# A helical minibinder against a periplasmic heavy metal sensor

The target was a periplasmic heavy metal sensor from Flavobacteriaceae, or possibly one domain of it. The site was largely helical, a strip of leucines, alanine and tyrosine bordered by charged and polar side chains. All structures and outcomes here were computed, and none was measured experimentally.

Target sequence: MKTGLLCIALCFSIQCMIAQDCTLSIGGKDKDIIVQVFQLNEEQITQLETWQAELAIKNKLIEEQLQLLLDEHPQSTQEDLTNLAKKYKTKEQELVRISVGYDKKLLGIFNERQYQRYIELCEEALRKPLKVVRPSSPE

Starting binder, 64 residues: MYSYEERIERLSSVLAQLIRKALEKHAESGDDSEAAREEVIRQAMLRIRVFQYVQFEDIEEFLQ

The binder's first helix set V14 against target L70 and Y88, with R10, Q17 and K21 making polar contacts. Its second helix laid L46, R47, V50, F51 and V54 along the target from Q75 to K89. Each step was compared with the parent sequence, the best design up to that point.

## The second helix and the chain ends

Step 1 was V50T+Q64L. V50 had packed against target L81 and T82, while Q64 had no lasting contact. The pair was expected to hurt badly, and no reliable binding pose emerged. Threonine swaps a methyl for a hydroxyl, which may sit poorly against leucine.

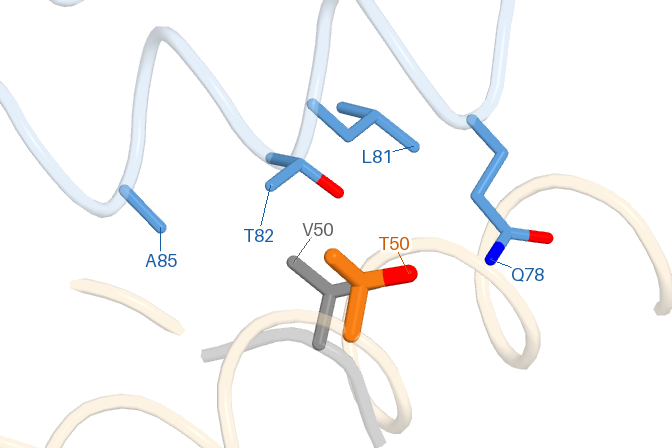
V50T overlaid on the parent pose near target L81 and T82, with the old side chain gray, the new one orange and target residues blue. Dashes in these pictures mark polar contacts in a single prediction; a bond that most other predictions lack is treated as absent in the text.

In step 2, F51L+Q64P, the ring resting on target L84 and A85 became a leucine, and the free terminal glutamine a proline. This scored far below the parent sequence. The binder could not be placed confidently, perhaps because leucine filled less of that hydrophobic patch.

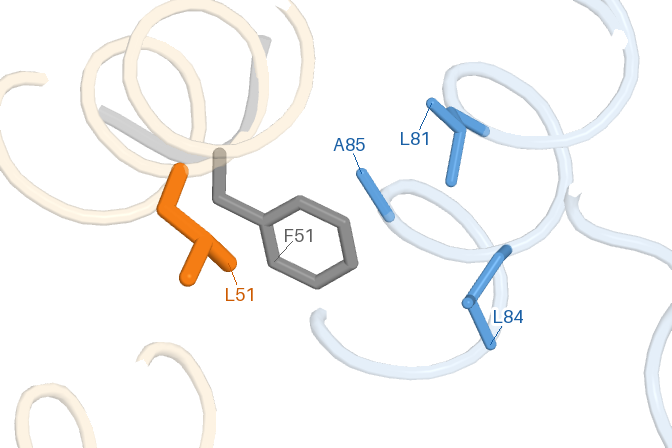
F51L beside target L81, L84 and A85.

Step 3, M1P+R7D, changed two residues with no steady hold on the target. It was expected to hurt, and the pose became uncertain. The contacts offered no explanation.

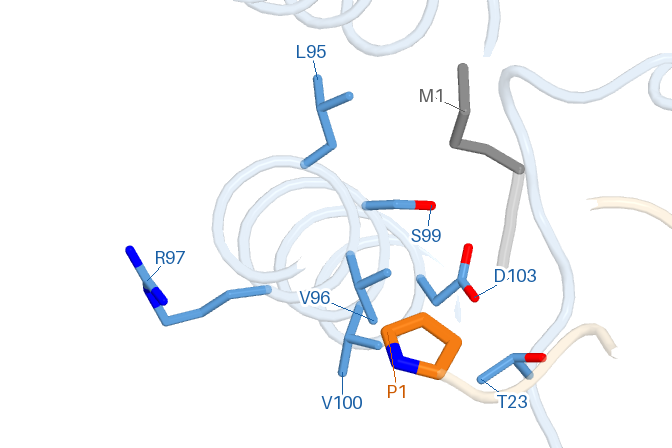
M1P overlaid on the parent pose near target L95, V96 and S99.

Step 4 introduced R47Q+L63Q. R47 had hydrogen-bonded to the backbone of target Q75 and leaned on L81, whereas L63 only grazed target Q15. The variant scored below its parent. Q47 kept the packing but lost the hydrogen bond, plausibly for lack of reach. As the pose shifted, binder L18 met target Q75 and binder R10 lost its bond to target Y88.

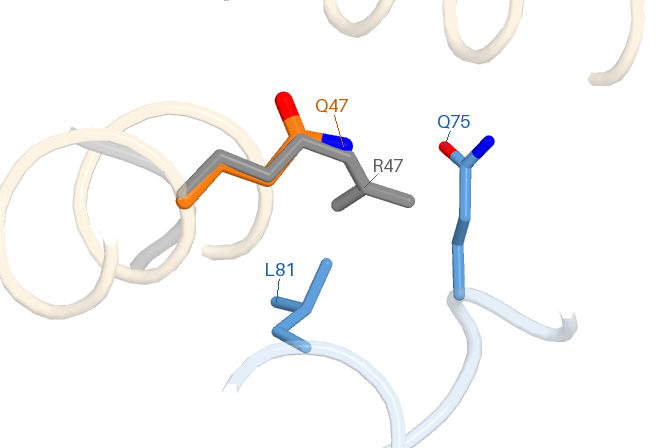
R47Q with target Q75 and L81, the old binder overlaid on the new pose.

## Around target Y88 and E92

R10K+V14L made up step 5. R10 had formed salt bridges with target E63 and E92 and a hydrogen bond with Y88, and V14 had lain against target L70 and Y88. The mutations were expected to hurt severely, and left no dependable pose. Lysine keeps the charge but cannot engage several partners as readily as arginine, and leucine may have crowded a space suited to valine.

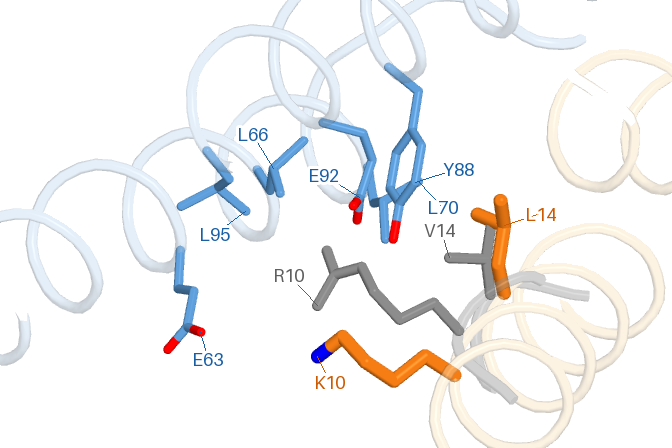
R10K+V14L among target E63, L70, Y88 and E92.

Step 6 combined R49S+Q55E. R49 had no regular partner, and Q55 brushed target Y88, K89 and E92. The design scored far below the parent sequence, with its placement unresolved. A new carboxylate near target E92 could have been repelled, though losing the arginine may also have mattered.

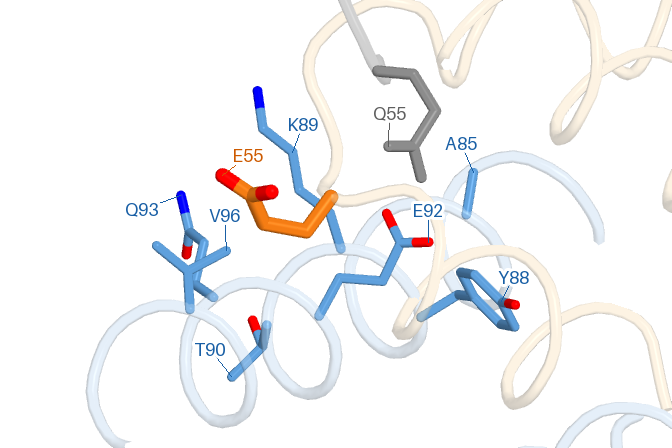
Q55E overlaid on the parent pose near target Y88, K89 and E92.

Step 7, L15I+Q55F, paired that same glutamine with a leucine that made no steady contact. It scored about level with the parent and was not kept. F55 packed on target Y88 and K89, but binder Y2 left target V96 and binder E9 lost its salt bridge to target K29. The gains and losses may have cancelled.

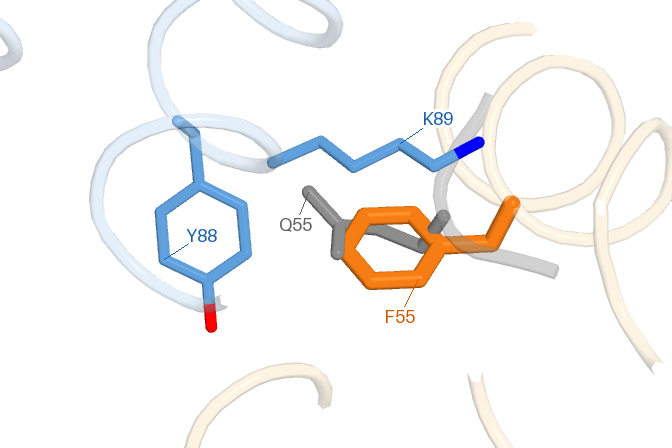
Q55F with target Y88 and K89, the old binder overlaid on the new pose.

## The N-terminus and the interface margins

Step 8 tried Y2E+L18Y. Y2 had rested on target V96, and L18 lightly touched target L70, Q75 and L84. The result scored well below the parent, by a large margin, and gave no trustworthy pose. Glutamate is a poor partner for valine, and tyrosine may have been too bulky at position 18.

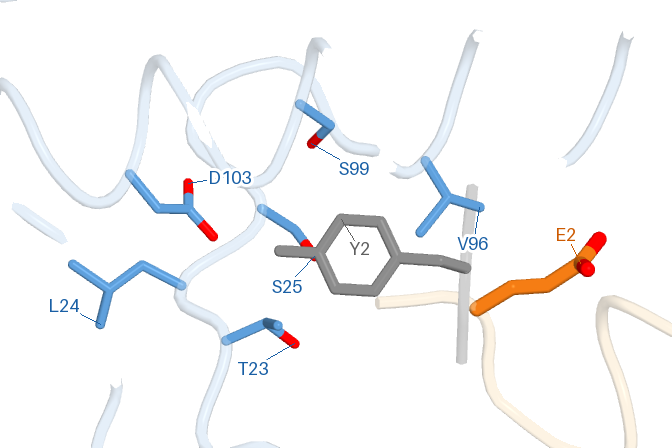
Y2E overlaid on the parent pose near target L24, V96 and S99.

Y2L+Q17H, in step 9, altered the same tyrosine along with the glutamine that hydrogen-bonded to target Q67. This was expected to hurt greatly. With no clear pose, I could only infer that leucine was no substitute for the ring, or that histidine missed the bond.

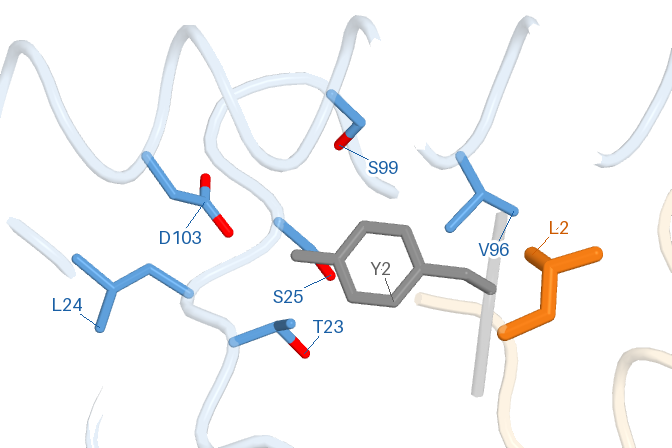
Y2L overlaid on the parent pose near target L24, V96 and S99.

Step 10 was E6Q+Q43L, where E6 had just reached target K29 and Q43 had no stable contact. It scored far below its parent and could not be positioned reliably. A weaker attraction to the lysine was possible, but such sparse contacts did not account for the drop.

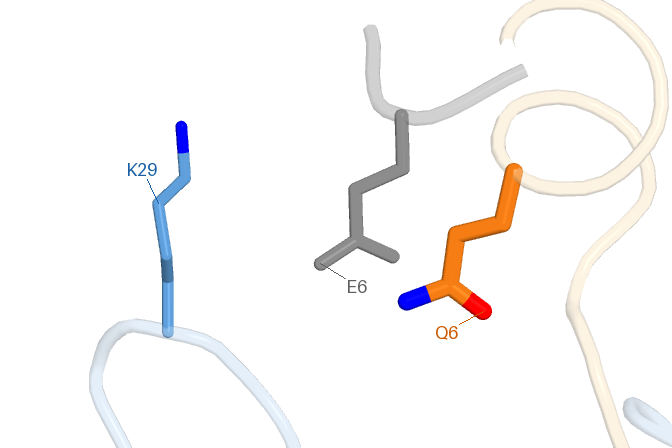
E6Q overlaid on the parent pose beside target K29.

## Along target Q75 to K89

Step 11, R47Y+R49S, replaced the arginine that bound target Q75 and L81 and its unengaged neighbour. The pair was expected to hurt. The pose was uncertain, and tyrosine presumably could not reproduce arginine's flexible reach to the target backbone.

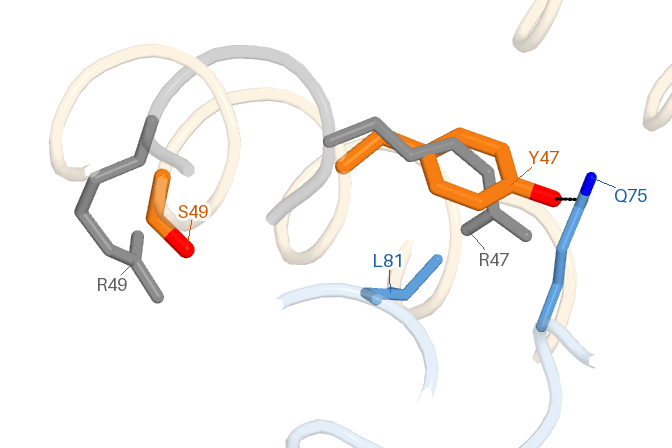
R47Y+R49S with target Q75 and L81.

In step 12, Y2V+R47A shortened the residue on target V96 and the one spanning target Q75 and L81. It scored below the parent sequence, again without a settled pose. Alanine has no side-chain hydrogen-bond donor, and valine offers less surface than tyrosine, so either could have contributed.

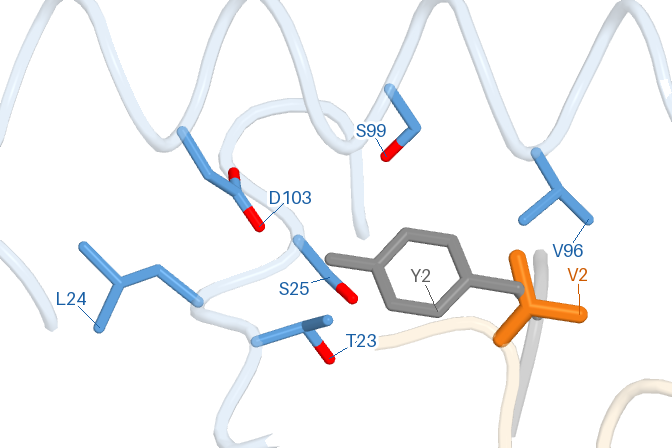
Y2V near target L24, V96 and S99.

Step 13 brought L18I+V54L. L18 had been marginal, but V54 packed against target A85, K86 and K89, with a backbone hydrogen bond to K89. A large drop put this variant below the parent, and no convincing pose was found. The close approach at position 54 may have left no room for leucine.

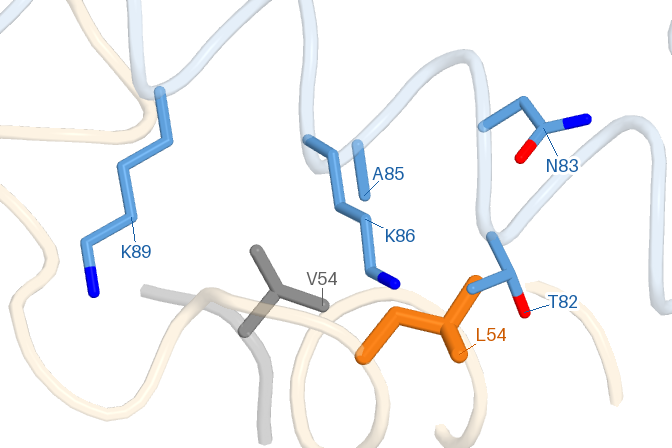
V54L overlaid on the parent pose near target A85, K86 and K89.

For step 14, A22L+F51W, the alanine had no steady contact and the phenylalanine sat on target L84 and A85. These mutations were expected to help, and the variant became the parent sequence. W51 kept both contacts and added target Y88, while L22 stayed unengaged. The pose shifted, and binder E9 lost its salt bridge to target K29. The broader indole was the likelier source of the gain, though it was not tested alone.

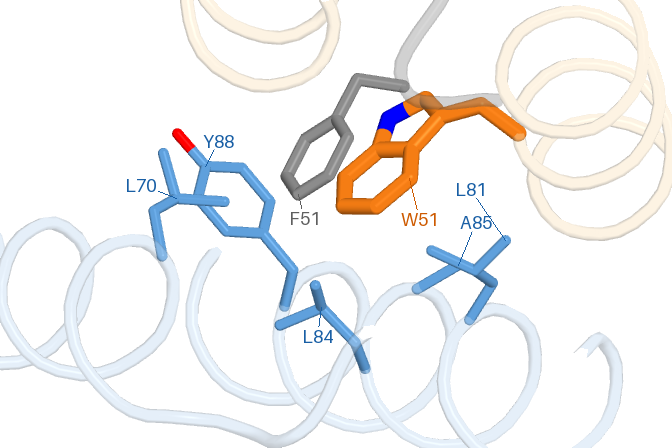
F51W among target L70, L81, L84, A85 and Y88.

## Position 55 and the C-terminal end

Step 15 applied E28A+Q55F to the new parent, in which E28 had no persistent contact and Q55 skimmed target K89 and E92. It scored below that parent. Neither new residue engaged the target, although binder D58 gained a salt bridge with target K89 and binder F62 packed on target Q20. Unlike in step 7, F55 found no surface to cover, perhaps because W51 now lay against target Y88.

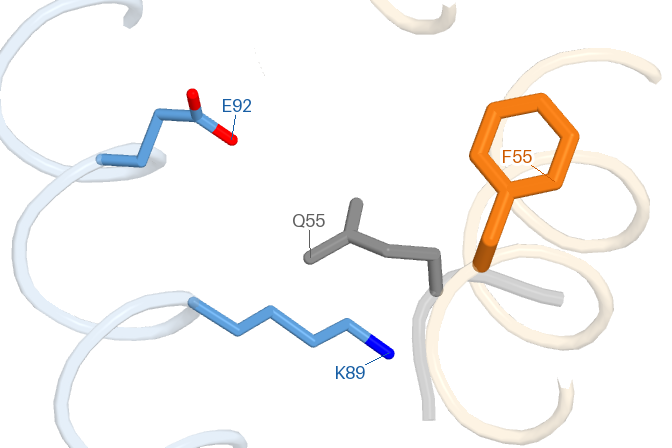
Q55F near target K89 and E92.

Step 16 was Q52T+F62Y. Q52 had no steady partner, and F62 by then only grazed target F12. The design scored above the parent sequence and replaced it. In a shifted pose, Y62 packed on target M17, while T52 made no lasting contact. Binder Q55 gained a hydrogen bond to target E92, and binder K21 traded its bond to the backbone of target D71 for a salt bridge with that residue. The benefit may have come from this resettling as much as from either side chain.

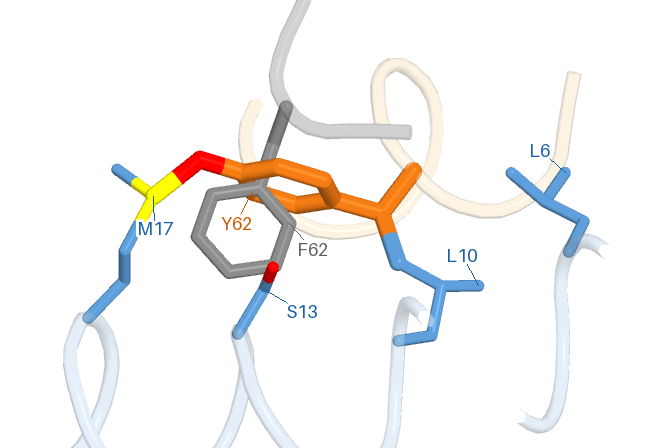
F62Y near target L6, L10, S13 and M17, the old binder overlaid on the new pose.

Step 17 made W51F+Q55M. W51 now covered target L70, L84, A85 and Y88, and Q55 held its bond to target E92. The pair was expected to hurt substantially and was discarded. F51 reached only target L84 and A85, and M55 made no steady contact. The binder shifted, bringing its R7 onto target E92 and its R10 and L11 onto target Y88, but R10 lost target E92 and binder L46 lost target L81. Reduced aromatic coverage and the missing polar bonds probably both counted.

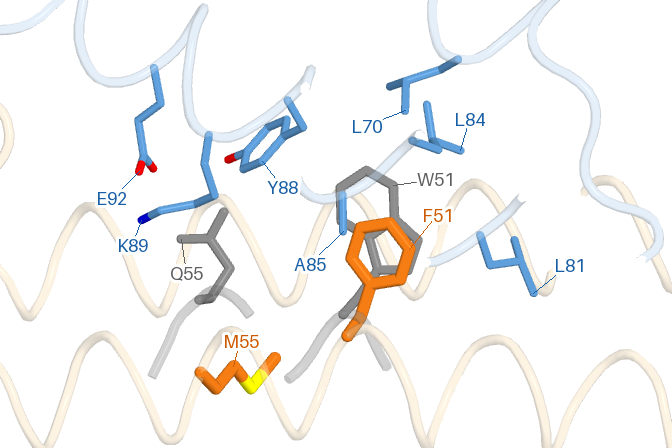
W51F+Q55M among target L70, L84, A85, Y88 and E92.

## What this target wants from a binder

The best design came from step 16 and carried A22L+F51W+Q52T+F62Y. It scored far above the starting binder, with a confidently modelled interface.

Final sequence: MYSYEERIERLSSVLAQLIRKLLEKHAESGDDSEAAREEVIRQAMLRIRVWTYVQFEDIEEYLQ

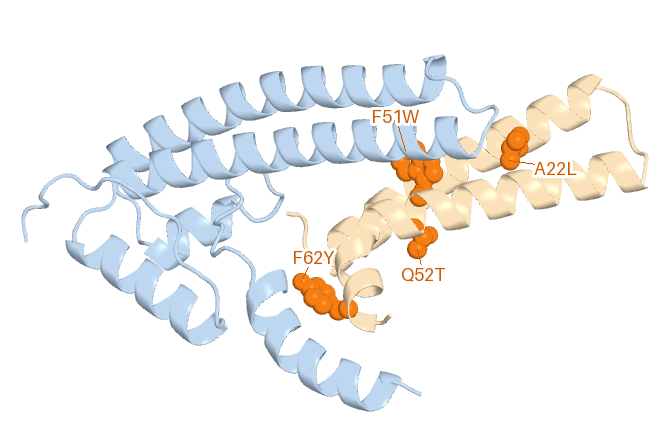
The final complex, with the target pale blue, the binder pale orange and side chains that differ from the start as orange spheres.

Because mutations came in pairs, preferences at single positions remained inferences. The predictions favored a large aromatic at binder position 51, with tryptophan spanning target L70, L84, A85 and Y88. Around it they favored compact valines at 14, 50 and 54, with L46 against target Q78 and L81. Tyrosines suited both ends, binder Y2 on target E92 and V96 and binder Y62 on target M17.

At the rim, the models favored long polar side chains: binder R10 for target E63 and E92, and binder R47 for the backbone of target Q75. Binder Q17, K21, Q55 and E57 completed the interface, pairing with target Q67, D71, E92 and K89, respectively.

The predictions argued against shrinking position 51, putting leucine at 14 or 54, making 50 polar, or replacing Y2, R10 or R47. They also disfavored an acid at 55, and a hydrophobic residue there brought no expected gain.